# A nanobody on the strands and helices of a DUF7718 protein

The binder covered a surface of a bacterial DUF7718 domain-containing protein where β-strands, a loop and a helical stretch lie side by side.

Target sequence: MKFVVQLEVWVKEHWHPAIRYDTAHGFAHCDILHYGGKVEKVRMPALDYKEALTYADEDLEQNWQAYRERYMKEVPHDG

Starting nanobody: QVQLQESGGGLVQPGGSLRLSCAASGTTLDLILMGWYRQAPGKERELVASIFSRGIPGYAESVEGRFTISRDNVKNTLYLQMNSLKPEDTAMYYCRDFITGSWGQGTQVTVSS

In silico complex, binder last:
Amino acid sequence: MKFVVQLEVWVKEHWHPAIRYDTAHGFAHCDILHYGGKVEKVRMPALDYKEALTYADEDLEQNWQAYRERYMKEVPHDG
Amino acid sequence: QVQLQESGGGLVQPGGSLRLSCAASGTTLDLILMGWYRQAPGKERELVASIFSRGIPGYAESVEGRFTISRDNVKNTLYLQMNSLKPEDTAMYYCRDFITGSWGQGTQVTVSS
């Protein structure tokens, strides 16, 4: 089973992904997406895809505010 | 806000072991997703190991099977157990809190015969 689950945040009139769980590279991983385009990739090889999907859903349900706040702190407030 | 302090680095022979510690402190300690990075001379800082809020680990391919990340939520301390060390593991090791973006100052690990 392949999946993509992500949290998006609204910044400067656009939706931006802030954190993403997916299977795009043949294993489950978590991307931490930063304002400005930097991506930190965190591998989850101990989990199969079903376990990783369940974890991703529960993690975002429990922690979405912290992930949003992390992203929002990176946003410059003057141009 | 989170302050991170690494310790436990040192000089070790190939095949040896070290345990790194990262003490977290601050006014708001969520500690949802943390990890260890390393930076060898002349190279970019790279993610070595990560740990999610439920203790689920992730590892770079180069260290899998040799390194173990763990966390003590009572002490707010992140650990990296490094076994079967190789010269290519020589680097400055940094603790990171992915939520706050905080870095520690680093602890040096040197593996040489």
């Amino acid at each position: 089973m392949k999946f993509v689950v992500q949290l998006e945040v609204w910044v400067k009139e656009h939706w931006h992904p802030a954190i993403r769980y997916d299977t795009a590279h043949g294993f489950a991983h978590c991307d931490i997406l930063h304002y400005g385009g930097k991506v930190e990739k965190v591998r989850m090889p101990a989990l199969d895809y079903k376990e990783a999907l369940t974890y991703a859903d529960e993690d975002l349900e429990q922690n979405w505010q912290a992930y949003r706040e992390r992203y929002m702190k990176e946003v410059p407030h003057d141009g | 806000q989170v302050q991170l302090q690494e310790s436990g680095g040192g000089l070790v022979q190939p095949g040896g072991s070290l345990r790194l510690s990262c003490a977290a402190s601050g006014t708001t300690l969520d500690l949802i997703l943390m990890g260890w990075y390393r930076q060898a001379p002349g190279k970019e800082r790279e993610l070595v190991a990560s740990i999610f809020s439920r203790g689920i680990p992730g590892y770079a391919e180069s260290v899998e099977g040799r390194f173990t990340i763990s966390r003590d939520n009572v002490k707010n301390t992140l650990y990296l157990q490094m076994n079967s060390l190789k010269p290519e593991d020589t680097a400055m090791y940094y603790c990171r809190d992915f939520i706050t973006g905080s870095w520690g100052q680093g602890t040096q690990v040197t593996v040489s015969s």

Every structure and binding outcome here came from prediction, with nothing measured. Numbering runs sequentially along each chain and follows no antibody scheme. Each mutant was built on, and compared with, the best design so far, called the incumbent.

## The CDR loops on the strands and helices

The first mutant changed Ile56 to Gly in CDR2, removing a side chain that lay against the target's Leu47 and Tyr55. Carrying this replacement, the binder was predicted to interact far more weakly than the incumbent. No reliable pose emerged, probably because glycine left a hydrophobic patch uncovered and made the loop more flexible.

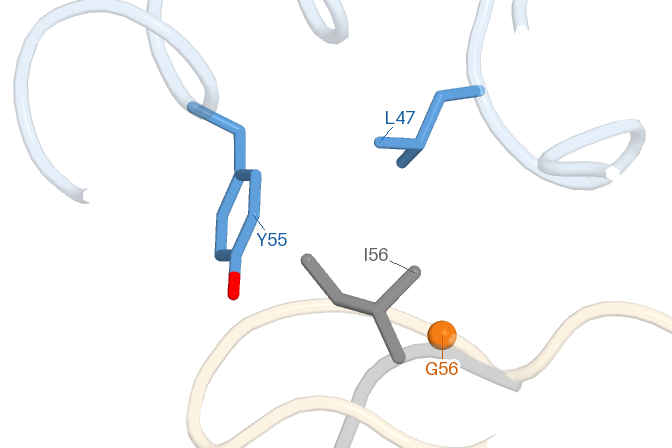
Ile56 to Gly laid onto the earlier pose near target Leu47 and Tyr55, with the old side chain gray, the new residue orange and target residues blue. Dashes in these pictures mark polar contacts in a single prediction; the description keeps to bonds found in a majority of the models.

In CDR3, Ile99 to Val shortened a residue resting on the target's Tyr67. Once it was introduced, the nanobody became a weaker predicted binder. Valine reached the target's Asn63, Ala66 and Tyr67, but the binder's Ile32 lost Asn63 and Tyr67, so the cost may have lain in disturbing CDR1.

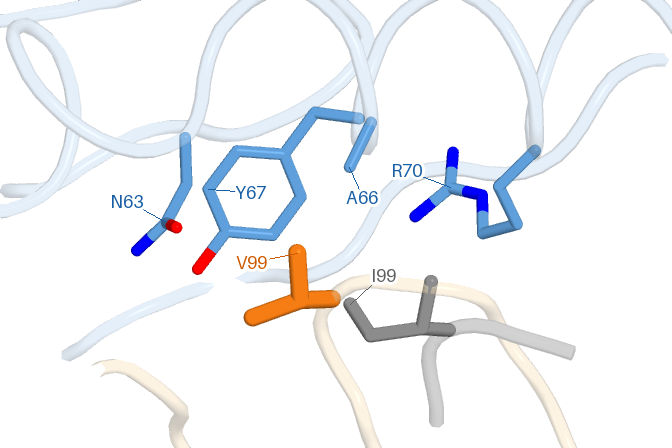
Ile99 to Val with target Asn63, Ala66, Tyr67 and Arg70.

Phe52 to Trp enlarged a CDR2 ring nestled among the target's Tyr21, Cys30, Val42, Met44 and Tyr55. With tryptophan, the modelled hold on the target loosened greatly. The binder could not be placed with confidence, suggesting that this largely hydrophobic pocket had no room for an indole.

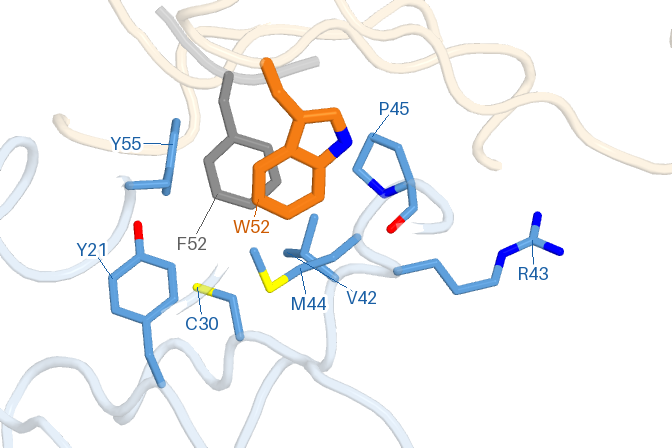
Phe52 to Trp among target Tyr21, Cys30, Val42, Met44 and Tyr55.

The next mutant combined Gly58 to Ser, Tyr59 to Phe and Phe98 to Ser. The first two positions had only grazed the target's Arg43 and Pro45, while Phe98 had leaned on its Glu40 and Val42. Carrying all three, the binder formed a much weaker predicted interaction. The pose was uncertain, and the loss could not be assigned to any one replacement.

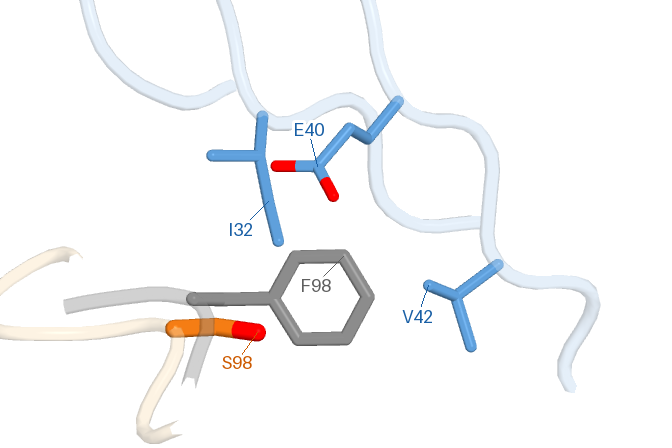
Phe98 to Ser with target Ile32, Glu40 and Val42.

Phe52 to Tyr added just a hydroxyl to the ring in the pocket around the target's Cys30, Val42 and Met44. Once it was introduced, the nanobody was expected to bind more weakly. There was no dependable pose; I suspect that the hydroxyl lacked either space or a hydrogen-bond partner.

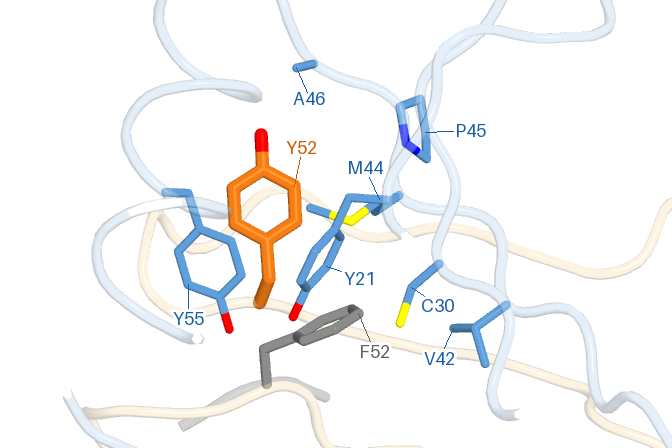
Phe52 to Tyr among target Tyr21, Cys30, Val42, Met44 and Tyr55.

Phe52 to Tyr was then combined with Ile32 to Leu and Phe98 to Ile. Besides the pocket, this involved the binder's Ile32 contacts with target Asn63 and Tyr67, and those of Phe98 with Glu40 and Val42. With these replacements, the predicted hold loosened sharply, and no convincing pose was found. Tyrosine had been costly alone, but the shares of the other two could not be separated.

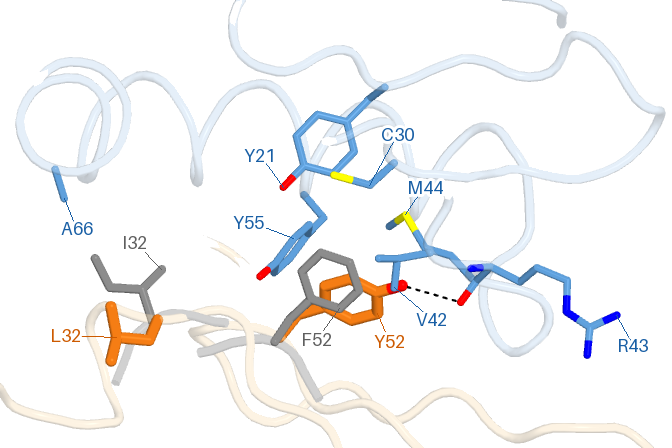
Phe52 to Tyr and Ile32 to Leu with target Tyr21, Cys30, Val42, Met44, Tyr55 and Ala66.

## The helical face and the contact with Glu40

Arg54 to Phe replaced a CDR2 residue that lay on the target's Tyr55 and made a salt bridge with its Glu58. Carrying phenylalanine, the binder had a weaker computed interaction than the incumbent. The ring touched target Tyr55 and Gln62. The binder's Phe52 gained Arg43 and Pro45, while Ile56 traded the target's Leu47 for Pro45. Apparently this packing did not make up for the lost charge pair.

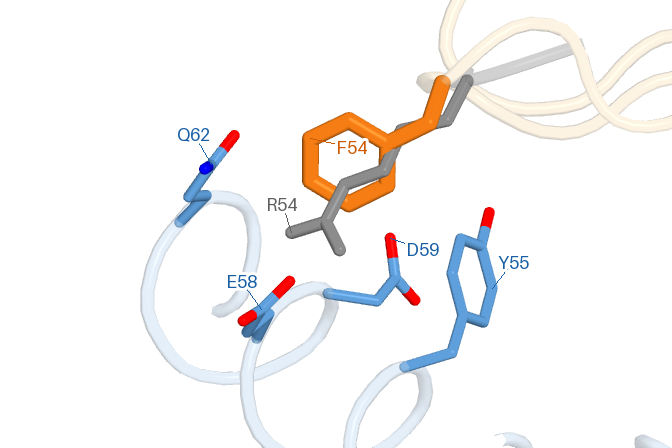
Arg54 to Phe with target Tyr55, Glu58, Asp59 and Gln62.

Ile32 to Arg, Ser53 to Tyr and Arg96 to Asn came together. The binder's Ile32 had rested on target Asn63 and Tyr67, Ser53 had brushed Tyr55, Asp59 and Asn63, and Arg96 had formed a salt bridge with Glu40. Once all three were introduced, the nanobody became a tighter predicted binder and the new incumbent.

The pose shifted. Tyr53 made a backbone hydrogen bond to the target's Tyr55 and lay across Tyr55, Glu58, Asp59 and Gln62, whereas Arg32 hardly reached Asn63 and Asn96 had no lasting contact. The binder's Leu33 gained target Tyr67, its Leu47 gained Glu40, and its Arg45 made a backbone hydrogen bond to Lys38. Phe52 let go of Tyr21 and Tyr55, and Phe98 of Glu40. The tyrosine's broad contact was an appealing explanation, but this mutant did not isolate it.

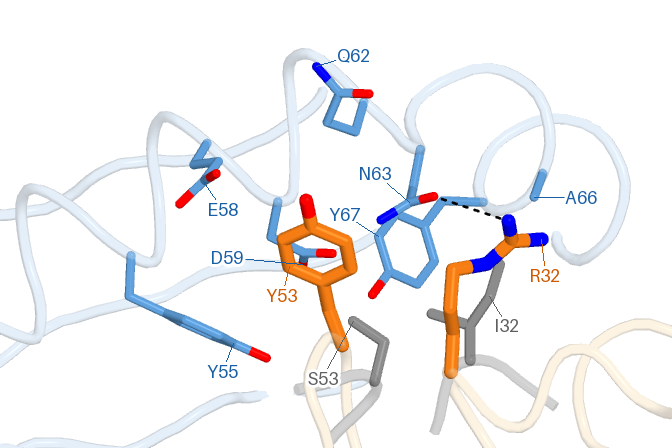
Ser53 to Tyr and Ile32 to Arg with target Tyr55, Glu58, Asp59, Gln62, Asn63 and Tyr67.

On this new background, Arg54 to Tyr replaced the salt-bridge partner of the target's Glu58. With it, the modelled hold loosened greatly. Tyrosine hydrogen-bonded to Glu58, and the binder's Ile99 lost a backbone hydrogen bond to target Lys73. As with phenylalanine, a neutral ring seemed a poor substitute for a positive charge beside the glutamate.

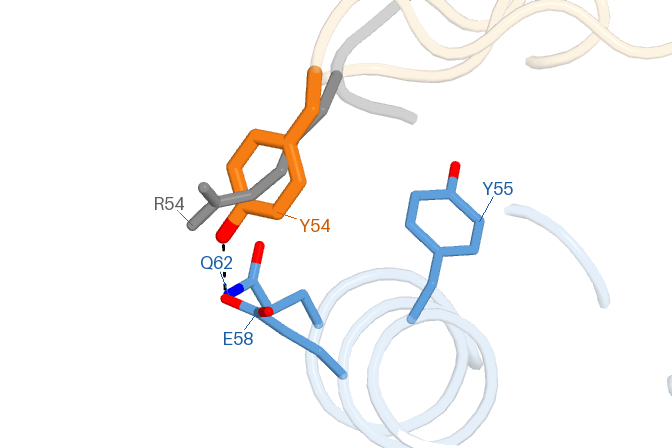
Arg54 to Tyr with target Tyr55, Glu58 and Gln62.

Asn96 to Arg restored the starting residue at a position that now made no consistent target contact. Carrying it, the binder was predicted to interact far more weakly, and had no trustworthy pose. Although arginine had once paired with the target's Glu40, its bulk or charge may have been incompatible with the shifted arrangement.

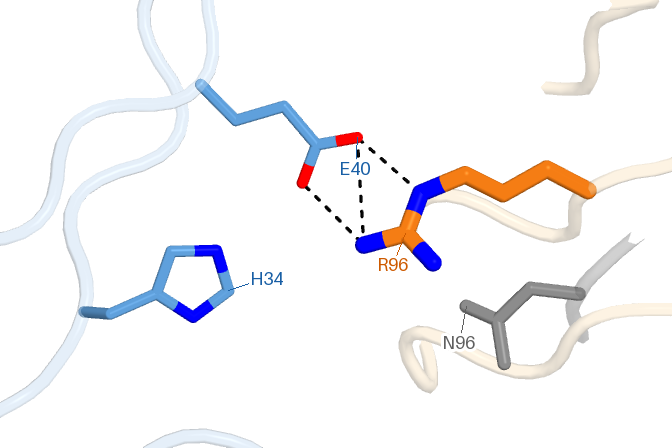
Asn96 to Arg near target His34 and Glu40.

Tyr53 to Arg exchanged the ring spanning the target's Tyr55, Glu58, Asp59 and Gln62. Once it was introduced, the nanobody became a weaker binder in the prediction. Arginine kept the backbone hydrogen bond and added a salt bridge with Glu58, but lost Asp59. A flat, rigid ring probably covered this helical surface better than a flexible charged chain.

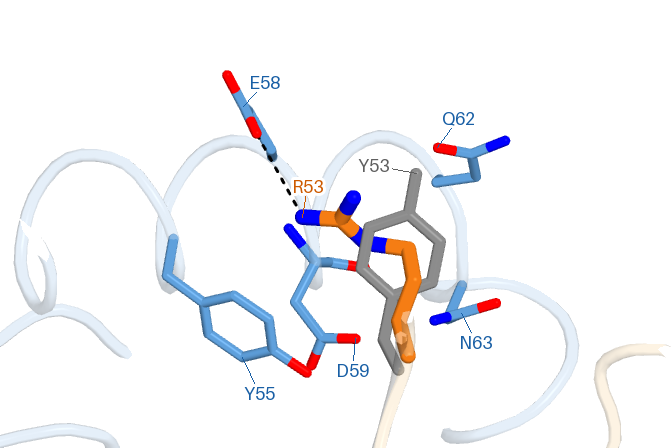
Tyr53 to Arg with target Tyr55, Glu58, Asp59, Gln62 and Asn63.

Arg32 to Val shortened a CDR1 side chain that only skimmed the target's Asn63. With valine, the predicted hold tightened, and this mutant became the incumbent. Val32 made no persistent contact itself, but Tyr53 gained a hydrogen bond to target Gln62. Removing a long, underused side chain may have let its neighbors settle.

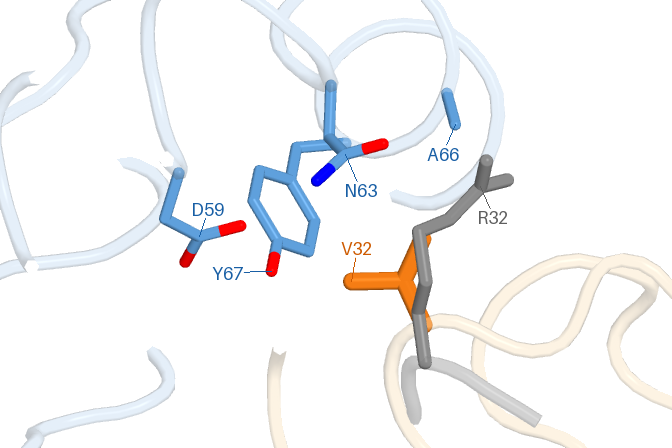
Arg32 to Val near target Asp59, Asn63, Ala66 and Tyr67.

## CDR2 on the strands and loop

Phe52 to Trp was tried on this incumbent, where the ring sat against the target's Cys30, Val42 and Met44. Carrying tryptophan, the binder formed a far weaker computed interaction. It again lacked a credible pose, suggesting that the shift had not made the pocket more accommodating.

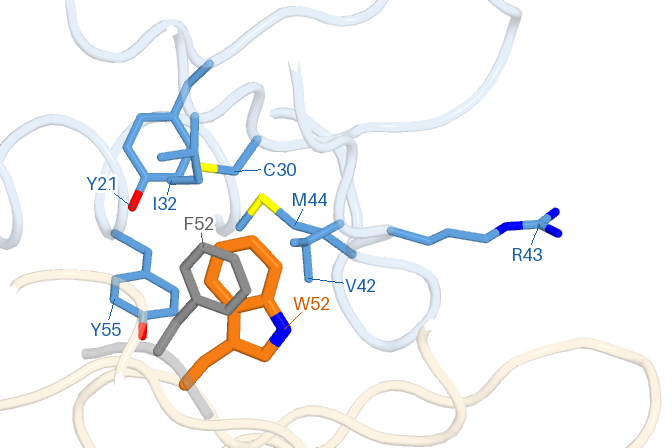
Phe52 to Trp among target Tyr21, Cys30, Ile32, Val42, Met44 and Tyr55.

Gly58 to Ser, now alone, added a side chain where the binder passed lightly over the target's Val42, Arg43 and Met44. Once it was introduced, the nanobody became a much weaker predicted binder, with no settled pose. Glycine may have allowed a close approach or a backbone conformation that serine could not, which could also have contributed to the earlier triple mutant's result.

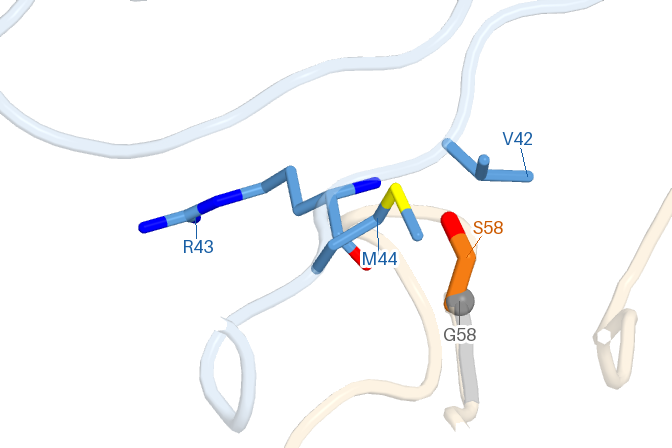
Gly58 to Ser laid onto the earlier pose beside target Val42, Arg43 and Met44.

## CDR3 and the helical stretch from Ala66 to Lys73

Ile99 to Val was revisited, with the isoleucine now resting on the target's Ala66. With valine, the modelled hold was essentially unchanged, and the incumbent stayed. Val99 made a backbone hydrogen bond to target Lys73. The earlier penalty therefore seemed to depend on context, perhaps because position 32 now had no firm contacts to lose.

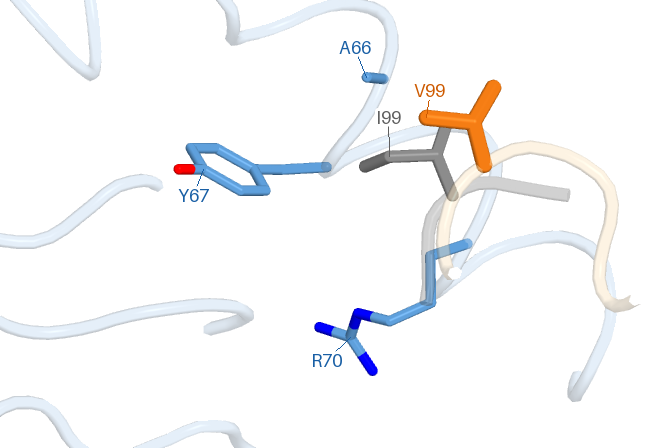
Ile99 to Val with target Ala66, Tyr67 and Arg70.

Another mutant combined Arg54 to Trp, Phe98 to Gln and Ile99 to Tyr. Arg54 had been only loosely touching the target's Tyr55 and Glu58, Phe98 had lain against its Ile32, Tyr67 and Arg70, and Ile99 against Ala66. Carrying these, the binder was expected to interact much more weakly.

Trp54 packed against target Tyr55 and Glu58 and Tyr99 kept Ala66, but Gln98 only brushed Ile32, Glu40 and Arg70. The binder's Tyr53 lost its hydrogen bond to Gln62, and Pro57 lost Ala46. The result fitted the poor showing of rings at position 54, though any of the three could have contributed.

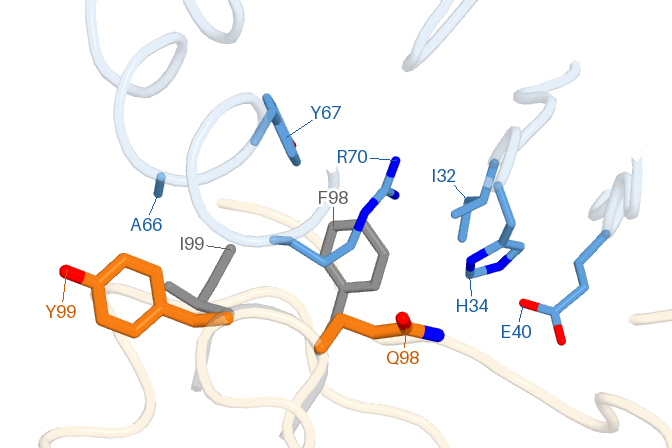
Phe98 to Gln and Ile99 to Tyr with target Ile32, Glu40, Ala66, Tyr67 and Arg70.

Gly101 to Gln added a side chain at a position just within reach of the target's Lys73. Once it was introduced, the nanobody was predicted to bind about as well as the incumbent, which was retained. Glutamine lay against Lys73, but contact between two flexible, probably exposed side chains may have been worth little.

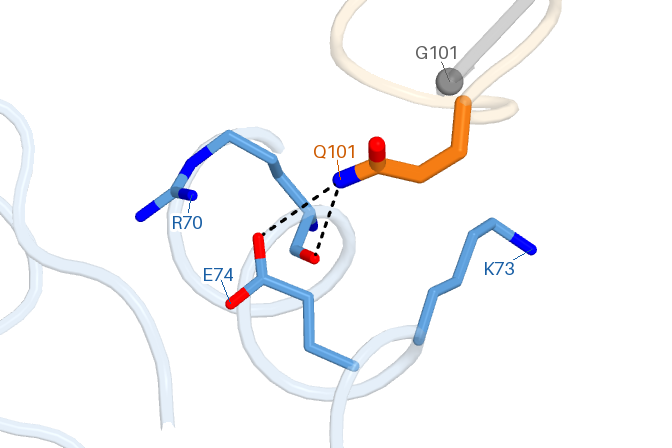
Gly101 to Gln with target Arg70, Lys73 and Glu74.

Phe98 to Leu trimmed the residue lying against the target's Ile32, Tyr67 and Arg70. With leucine, the computed hold tightened, and the replacement was kept. Leu98 only grazed target Ile32 and Arg70, and the hydrogen bonds from binder Arg45 to Lys38 and from Tyr53 to Gln62 disappeared. The contacts did not explain the gain.

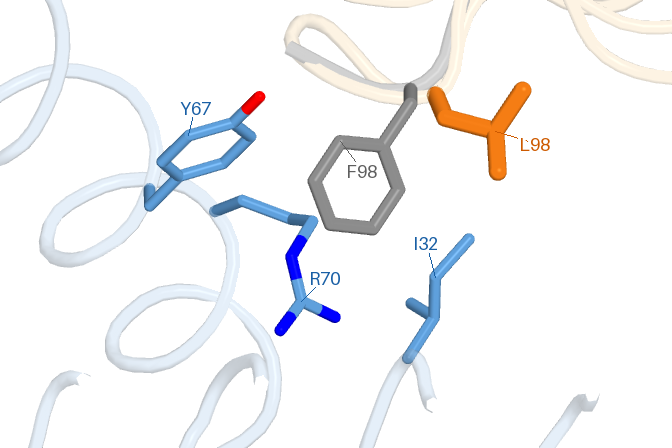
Phe98 to Leu with target Ile32, Tyr67 and Arg70.

## What the target asks of a binder

That mutant was the best overall, predicted to bind far better than the start and with a confidently modelled interface. It carried Val32, Tyr53, Asn96 and Leu98.

Final nanobody: QVQLQESGGGLVQPGGSLRLSCAASGTTLDLVLMGWYRQAPGKERELVASIFYRGIPGYAESVEGRFTISRDNVKNTLYLQMNSLKPEDTAMYYCNDLITGSWGQGTQVTVSS

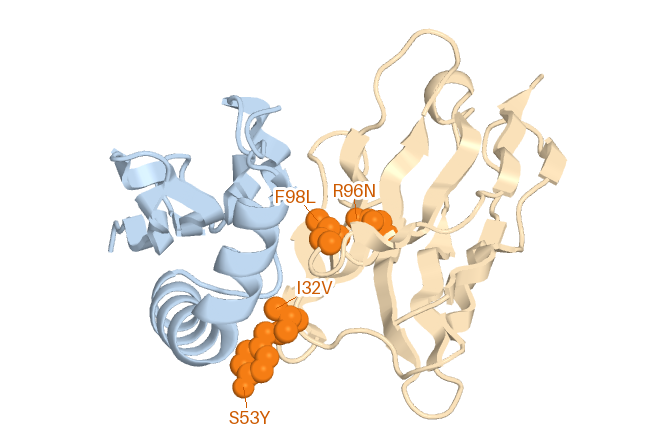
The final complex, with the target pale blue, the binder pale orange and side chains that differ from the start as orange spheres.

The predictions favored an interface built around CDR2. They called for phenylalanine at binder position 52, against the target's Cys30, Val42 and Met44, and a hydrophobic side chain at 56, against its Met44, Leu47 and Tyr55. Along the helical face they preferred tyrosine to arginine at 53, and arginine at 54 to pair with Glu58. Glycine was favored at 58, beside the main-chain hydrogen bond from binder Tyr59 to target Arg43. The framework also took part, with Glu61 and Glu64 forming salt bridges to Arg43, and Tyr37 and Leu47 meeting the target's Glu40, though none of these four was varied.

Around that core, the predictions favored moderate size: valine at 32, which in the final model rested on target Asn63 and Tyr67, asparagine at 96, leucine at 98, and isoleucine or, in the later pose, valine at 99. They argued against enlarging Phe52, stripping Ile56, giving position 58 a serine, putting aromatic rings at 54, or returning arginine to 32 or 96 in the shifted pose.